# Substitutions in a minibinder against molybdopterin synthase

The target was the large subunit of molybdopterin synthase from Clostridiales Family XVII. Incertae Sedis.

Target sequence: MKRYALVREPIRVEACLEDIQDPACGGQALFLGTVRNEFEGRPTRGLFYDAYPALAEKELARIGAELEAEFGVRNWVLVHRVGELAVGEVSVVVAVSAPHREAAFAACRAGIDRIKARVPIWKKELWADGGARWHDEPPAR

Starting binder sequence: MKEVFVHYKESKNGEDVTAVRYDEETGKYEVLQLNDSQKAEEMDADELKEFIEKNKEKLDPEDVEKAYKFIEEQ

In silico complex, binder last:
């Protein structure tokens, strides 16, 4: 299956894994981005992700097509959660399957790197003691 | 949150995005960028005017006009 989405609900990671099952594929790779409990040494209670949905979905679809063309993956799932996430929650899933492991790993790595560099999604730190601050970090672009 | 403008165009690395939104509760603007960098910043009206003037050649003239109008109406 080839699927991309922005979701406000918790990501169903098991469904993402089911979507990449393929008898012709002997290699699968999964990346999970999870919300950490600190940023630059300061405790956090979570992250807030905001996006431009139509632009983000267009770019996710373009990245999925690139993974097929460049790495020969047969299946891919690119899902990003938006809204407020608590510590430990999954913010992004990149799941791919390919005939062999080398292509699966390479595509999974490229998928997450391109999402972070190109998809119009921004994150705000939610401090454990209250308040919030947008990330002002250069992407690896 | 009120949208002031969203500008995007295709680049070699995907789409470059500049978006400006207004937070009625704080009286401040959120400026969101995806280009050679990915950042979000809070700005007051004076900081937003400086941002617009610095980036005027990259922005759509209609969006620049919308932004100045919006600032004046607040």
């Amino acid at each position: 299956m080839k699927r991309y989405a922005l979701v406000r609900e918790p990501i169903r990671v098991e469904a993402c894994l089911e979507d990449i099952q393929d008898p012709a594929c002997g290699g699968q790779a999964l990346f999970l981005g999870t919300v950490r409990n600190e940023f630059e040494g300061r405790p956090t209670r979570g992250l807030f992700y905001d996006a431009y949905p139509a632009l983000a979905e267009k770019e996710l679809a373009r990245i999925g097509a690139e993974l097929e063309a460049e790495f020969g993956v047969r299946n891919w799932v690119l899902v990003h959660r938006v809204g407020e996430l608590a510590v430990g929650e999954v913010s992004v899933v990149v799941a791919v399957s390919a005939p062999h492991r080398e292509a699966a790993f390479a595509a999974c790595r490229a998928g997450i790197d391109r999402i972070k560099a190109r998809v119009p999604i921004w994150k705000k730190e939610l401090w454990a003691d209250g308040g919030a601050r947008w990330h002002d970090e250069p992407p690896a672009r | 949150m009120k949208e002031v403008f969203v500008h995007y165009k295709e680049s070699k690395n995907g789409e470059d995005v500049t978006a400006v939104r207004y937070d009625e509760e704080t009286g401040k603007y959120e400026v969101l960028q995806l280009n050679d960098s990915q950042k979000a910043e809070e700005m007051d009206a004076d900081e937003l005017k400086e941002f617009i003037e610095k980036n005027k050649e990259k922005l759509d003239p209609e969006d620049v006009e919308k932004a100045y109008k919006f600032i004046e109406e607040q």

All structures and outcomes here were predicted rather than measured, and real binding may differ.

## Trial 1: Alanine 40 to isoleucine

The predicted binding outlook for alanine 40 to isoleucine was negative. On the binder's fourth strand, Ala40 had nestled against the target's Trp122 and Trp134, whereas the variant could not be placed reliably. A branched side chain may have been too bulky beside those rings. The starting design remained the running best.

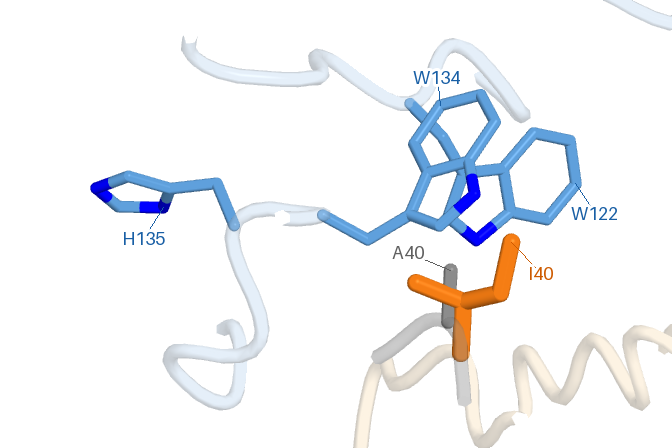
Alanine 40 to isoleucine, with the old side chain in gray, the new one in orange, and target Trp122, Trp134 and His135 in blue. In every panel, a dashed line is a polar contact in that particular model; a bond that most other predictions lack is treated as absent in the text.

## Trial 2: Valine 6 to leucine and alanine 19 to methionine

The expected consequence of valine 6 to leucine with alanine 19 to methionine was weakened binding. The original residues, on the binder's first and second strands, both touched target Tyr52. Enlarging them together may have crowded that ring, but the modelled complex was too uncertain to tell. Neither substitution was kept.

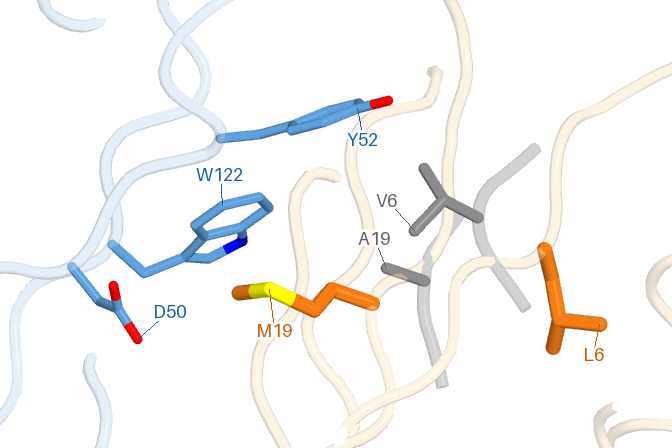
Valine 6 to leucine and alanine 19 to methionine, near target Asp50, Tyr52 and Trp122.

## Trial 3: Glutamate 10 to glutamine and glutamine 38 to valine

The variant combining glutamate 10 to glutamine with glutamine 38 to valine was predicted to bind less tightly than the running best. The binder's first-strand Glu10 had formed a salt bridge with target Arg62, and its fourth-strand Gln38 had hydrogen-bonded to the backbone of target Ile121. The variant found no convincing placement and was dropped. Losing either the charge or the amide could have been responsible.

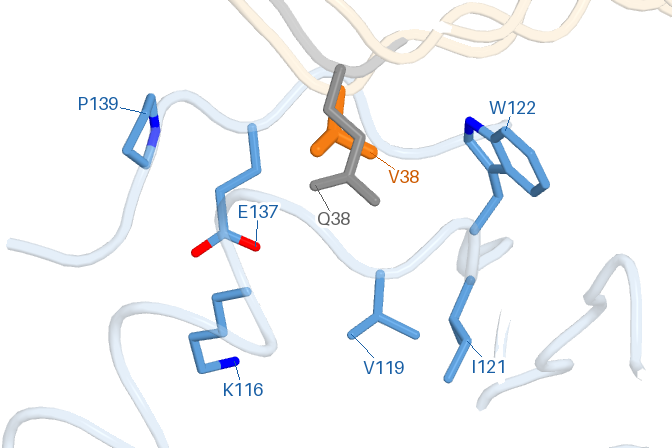
Glutamine 38 to valine, near target Lys116, Val119, Ile121 and Trp122.

## Trial 4: Glutamine 38 to lysine

For glutamine 38 to lysine, the computed binding outlook was positive. Lysine retained the hydrogen bond to target Ile121 and added others to the backbone of Ile115, Lys116 and Val119. It also lay against target Trp122 and Glu137, pairing backbones with the latter.

Backbone carbonyls suit lysine's charged tip, which may have outweighed the lost contacts from binder Asp16 and Asn35 to target Arg141. This became the running best.

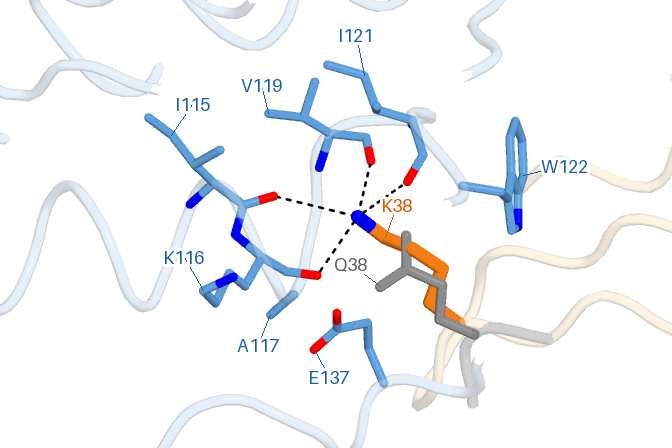
Glutamine 38 to lysine, among target Ile115, Lys116, Val119, Ile121, Trp122 and Glu137.

## Trial 5: Valine 6 to methionine and glutamate 41 to arginine

The modelled consequence of valine 6 to methionine with glutamate 41 to arginine was strengthened binding. The longer, flexible Met6 reached target Leu55 as well as Tyr52, while binder position 41, on the fourth strand, only grazed target Trp134 before and after.

Elsewhere, binder Glu3 gained a hydrogen bond to target Tyr52, binder Val17 met target Trp122, and binder Glu15 traded its salt bridge with target Lys58 for contact with Leu55. Broader hydrophobic coverage was a plausible cause, though neither substitution was tested alone. Both were carried forward.

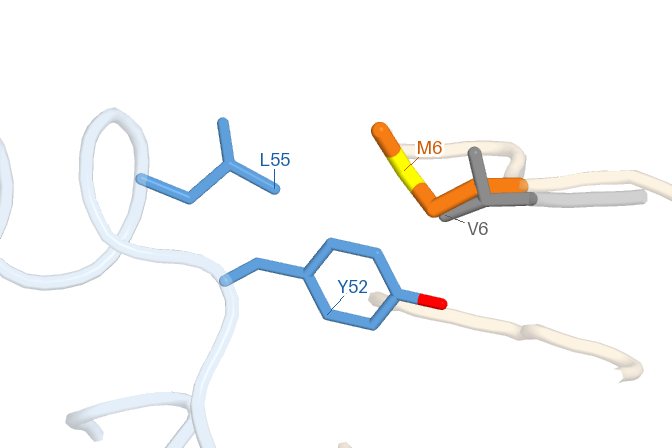
Valine 6 to methionine, beside target Tyr52 and Leu55.

## Trial 6: Glutamate 10 to tyrosine

The glutamate 10 to tyrosine variant was expected to bind far less tightly than the running best. Binder Glu10 had formed salt bridges with Lys58 and Arg62 of the target, and with tyrosine no dependable arrangement emerged. A neutral ring was probably a poor replacement for a carboxylate beside these positive charges. Glu10 stayed.

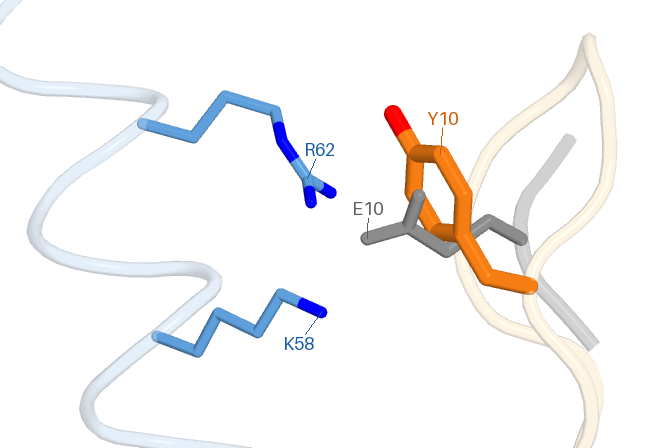
Glutamate 10 to tyrosine, near target Lys58 and Arg62.

## Trial 7: Methionine 6 to tryptophan and glutamate 30 to glutamine

The predicted outlook for methionine 6 to tryptophan with glutamate 30 to glutamine was strongly negative. Binder Met6 had covered target Tyr52 and Leu55, while Glu30, on the third strand, paired with target Lys124 and leaned on Trp134. The variant's position on the target was uncertain, leaving both tryptophan's rigid bulk and the missing charge as possible causes. The pair was discarded.

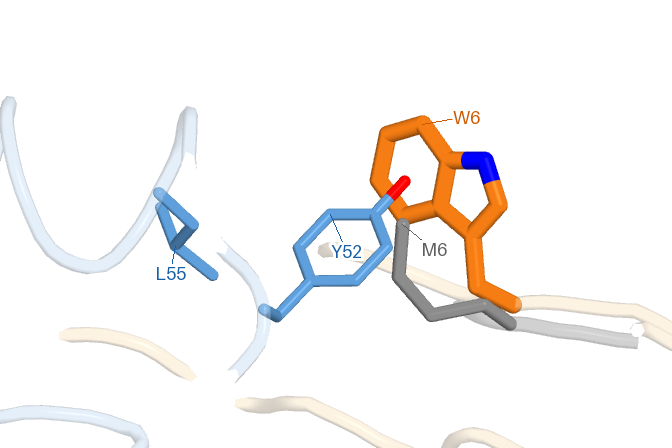
Methionine 6 to tryptophan, beside target Tyr52 and Leu55.

## Trial 8: Glutamate 15 to leucine

The computed consequence of glutamate 15 to leucine was stronger binding. On the binder's second strand, Glu15 had touched target Leu55 but sat near the similarly charged Glu59. Leucine kept the Leu55 contact and reached target Pro120, probably replacing repulsion with nonpolar packing. Although binder Asn13 lost a backbone hydrogen bond with target Arg118, this became the running best.

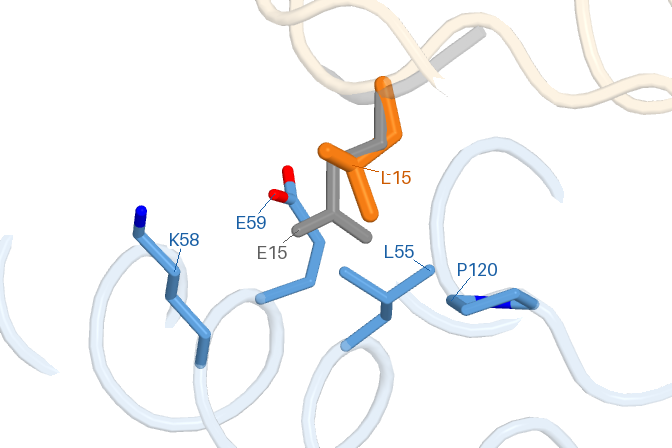
Glutamate 15 to leucine, with target Leu55, Lys58, Glu59 and Pro120.

## Trial 9: Glutamine 33 to glutamate

The glutamine 33 to glutamate variant was predicted to bind about as well as the running best. This third-strand binder residue held target Trp122 through a backbone hydrogen bond, which survived the change of side chain. New contacts from binder Ser37 to target Pro139 and binder Ala40 to target Asp136 brought no clear benefit, so Gln33 stayed.

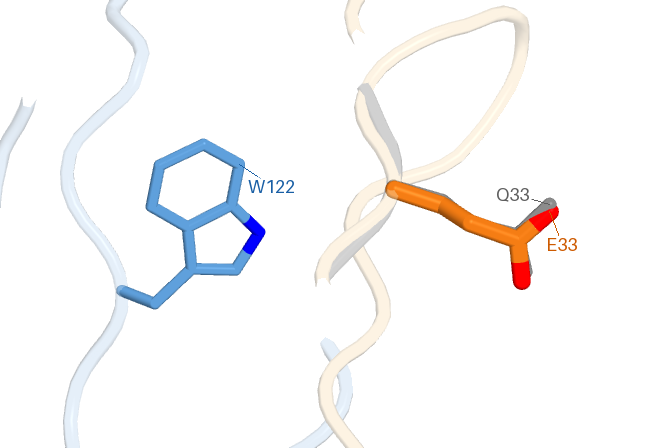
Glutamine 33 to glutamate, next to target Trp122.

## Trial 10: Glutamate 30 to threonine

The modelled binding outlook for glutamate 30 to threonine was neutral. Threonine still touched target Trp134 but gave up the hydrogen bond to it and the salt bridge with Lys124. Additional contacts from binder Glu3 and Arg21 to target Tyr52 may have compensated. The charge at position 30 appeared dispensable, but the running best was unchanged.

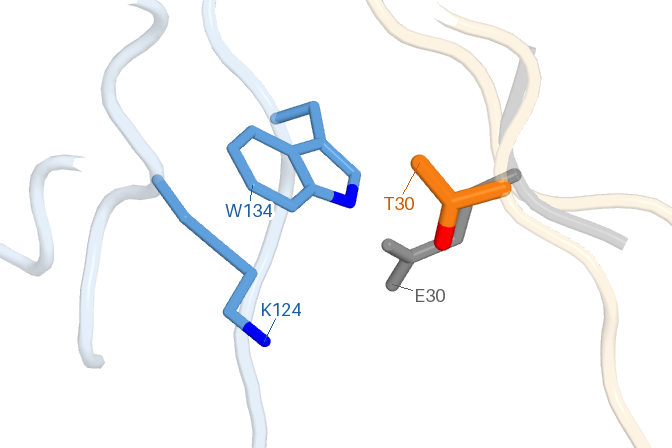
Glutamate 30 to threonine, near target Lys124 and Trp134.

## Trial 11: Leucine 15 to proline

The expected consequence of leucine 15 to proline was preserved binding. Proline rested against target Glu59 instead of Leu55 and Pro120, and binder Glu10 came close to that same negative charge. Since proline matched leucine, shedding the charge at position 15 may have mattered more than the exact packing. Leu15 was retained.

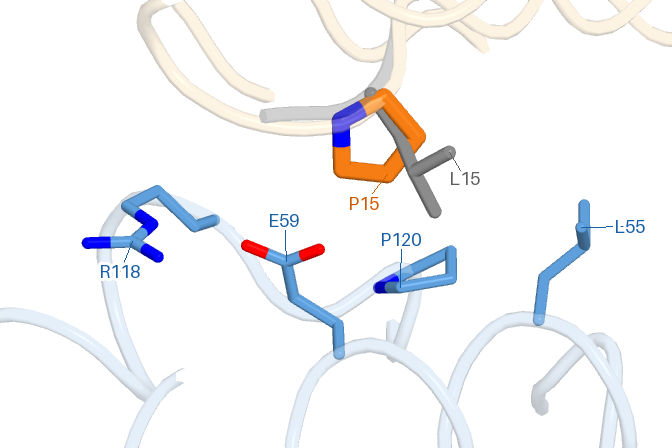
Leucine 15 to proline, with target Leu55, Glu59, Arg118 and Pro120.

## Trial 12: Glutamate 10 to tyrosine and alanine 40 to tyrosine

The variant with glutamate 10 to tyrosine and alanine 40 to tyrosine was computed to bind less tightly than the running best. Binder Tyr10 exchanged a salt bridge with target Lys58 for a hydrogen bond to Glu59 and contact with Arg62. Binder Tyr40 still touched target Trp122 and Trp134 and hydrogen-bonded to the latter, but binder Glu30 lost its hold on target Lys124 and Trp134.

The losses apparently outweighed the gains, even with new links from binder Asn13, Leu15 and Asp16 to target Arg141. Neither tyrosine was kept.

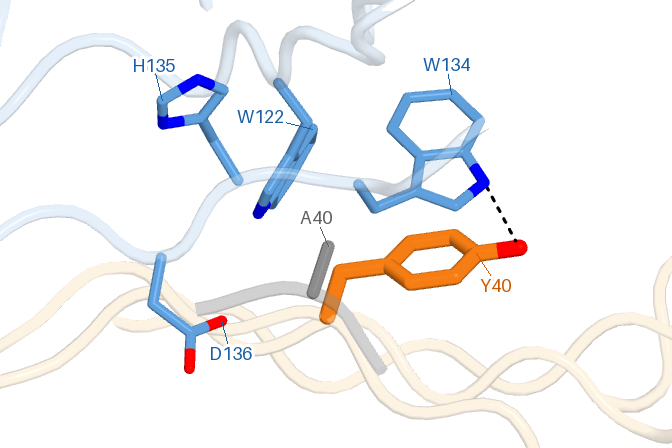
Alanine 40 to tyrosine, near target Trp122, Trp134, His135 and Asp136.

## Trial 13: Glutamate 42 to aspartate

For glutamate 42 to aspartate, the predicted outlook was neutral. On the binder's fourth strand, Glu42 had only brushed target Trp134, whereas the shorter aspartate hydrogen-bonded to it. Binder Glu30, however, lost its own hydrogen bond to that ring and approached the negative target Asp50. These effects may have cancelled, and Glu42 stayed.

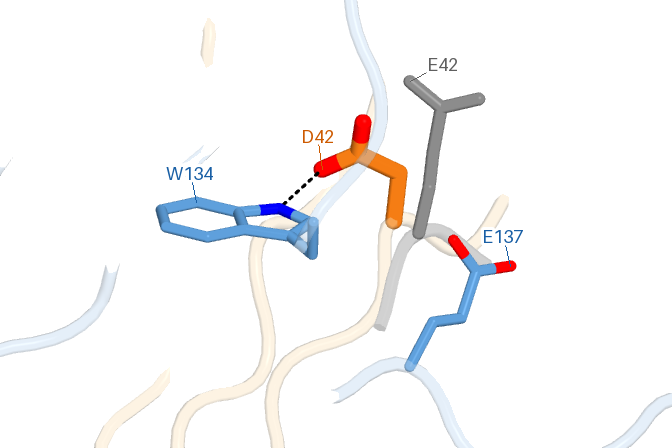
Glutamate 42 to aspartate, beside target Trp134 and Glu137.

## Trial 14: Serine 11 to aspartate

The modelled consequence of serine 11 to aspartate was essentially unchanged binding. Ser11, in a binder loop, had skimmed target Arg62, and aspartate made no lasting contact, suggesting a peripheral position. The hydrogen bond from binder Glu30 to target Trp134 disappeared without evident cost. The substitution was not adopted.

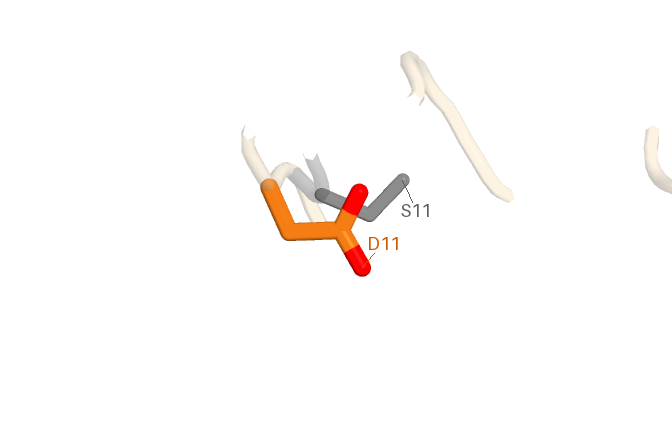
Serine 11 to aspartate, with no target residue near enough to show.

## Trial 15: Aspartate 36 to glycine and lysine 38 to glutamine

The variant pairing aspartate 36 to glycine with lysine 38 to glutamine was expected to bind more tightly than the running best. Asp36, in a binder loop, had made no stable contact, and glycine lightly touched target Ala117. The restored Gln38 hydrogen-bonded to the target backbone at Ile115, Val119 and Ile121 and lay against Lys116 and Ile121. Binder Leu34 also reached target Val119, and binder Ala40 paired backbones with target His135.

Lysine had beaten glutamine when Asp36 was present, so glycine's flexibility may have let the loop settle in a way that suited glutamine. Glycine was never tested alone, however. Both substitutions were carried forward.

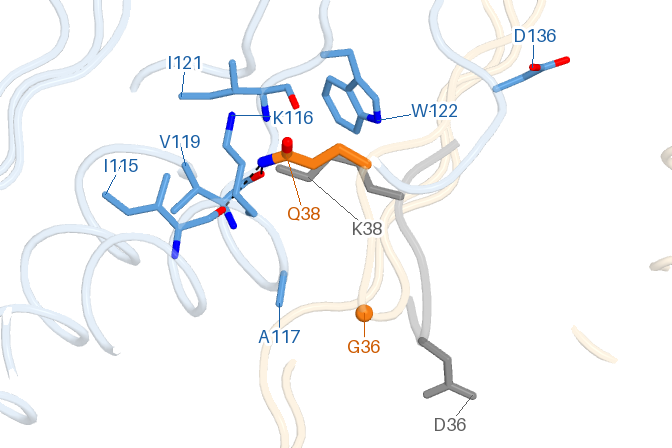
Aspartate 36 to glycine and lysine 38 to glutamine, among target Ile115, Lys116, Ala117, Val119 and Ile121.

## Trial 16: Alanine 40 to tyrosine

The computed binding outlook for alanine 40 to tyrosine was strongly negative. Tyrosine touched target Trp134 but lost alanine's contact with Trp122 and its backbone hydrogen bond with His135. Binder Val17 and Leu34 also parted from target Trp122 and Val119, respectively, although binder Gln38 gained contacts. The large ring probably kept the strand from lying close to the target. Ala40 stayed.

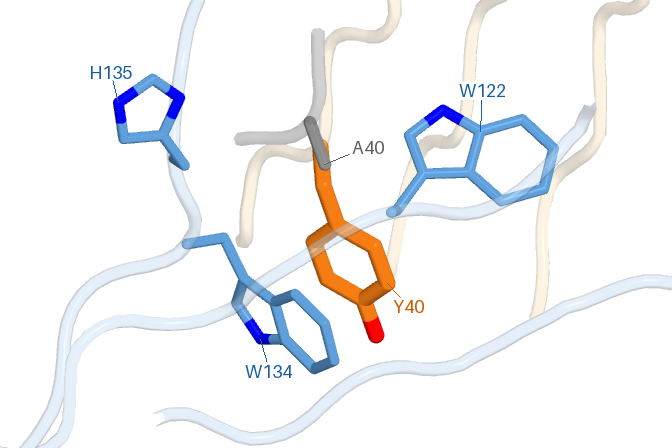
Alanine 40 to tyrosine, beside target Trp122, Trp134 and His135.

## What this target wants from a binder

The best design overall came from trial 15 and was predicted to bind far better than the start, with a confidently modelled interface. It carried valine 6 to methionine, glutamate 15 to leucine, aspartate 36 to glycine and glutamate 41 to arginine.

Final binder sequence: MKEVFMHYKESKNGLDVTAVRYDEETGKYEVLQLNGSQKAREMDADELKEFIEKNKEKLDPEDVEKAYKFIEEQ

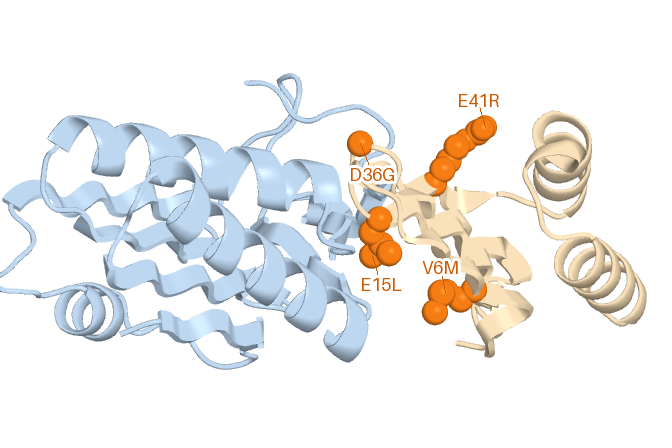
The final complex, with the target in pale blue, the binder in pale orange and side chains that differ from the start as orange spheres.

The predictions favored hydrophobic coverage of the target's Tyr52 and Leu55 by binder Met6, Tyr8 and Ala19, and of its Val119, Pro120, Trp122 and Trp134 by binder Val17, Leu32, Leu34 and Ala40. Backbone hydrogen bonds from binder positions 33, 39 and 40 accompanied this packing, as did a salt bridge from binder Arg21 to target Asp50.

In the binder, they favored a flexible hydrophobic residue at 6, a negative charge at 10, an uncharged residue at 15 and a small side chain at 40. Position 38 did best with a long hydrogen-bond donor reaching the target backbone, either lysine or, alongside Gly36, glutamine. Positions 11, 30, 33 and 42 tolerated the single substitutions tried.

The predictions argued most directly against bulk at 40, tyrosine at 10 and a negative charge at 15. Crowding target Tyr52 also looked unfavorable, though that evidence came only from paired substitutions.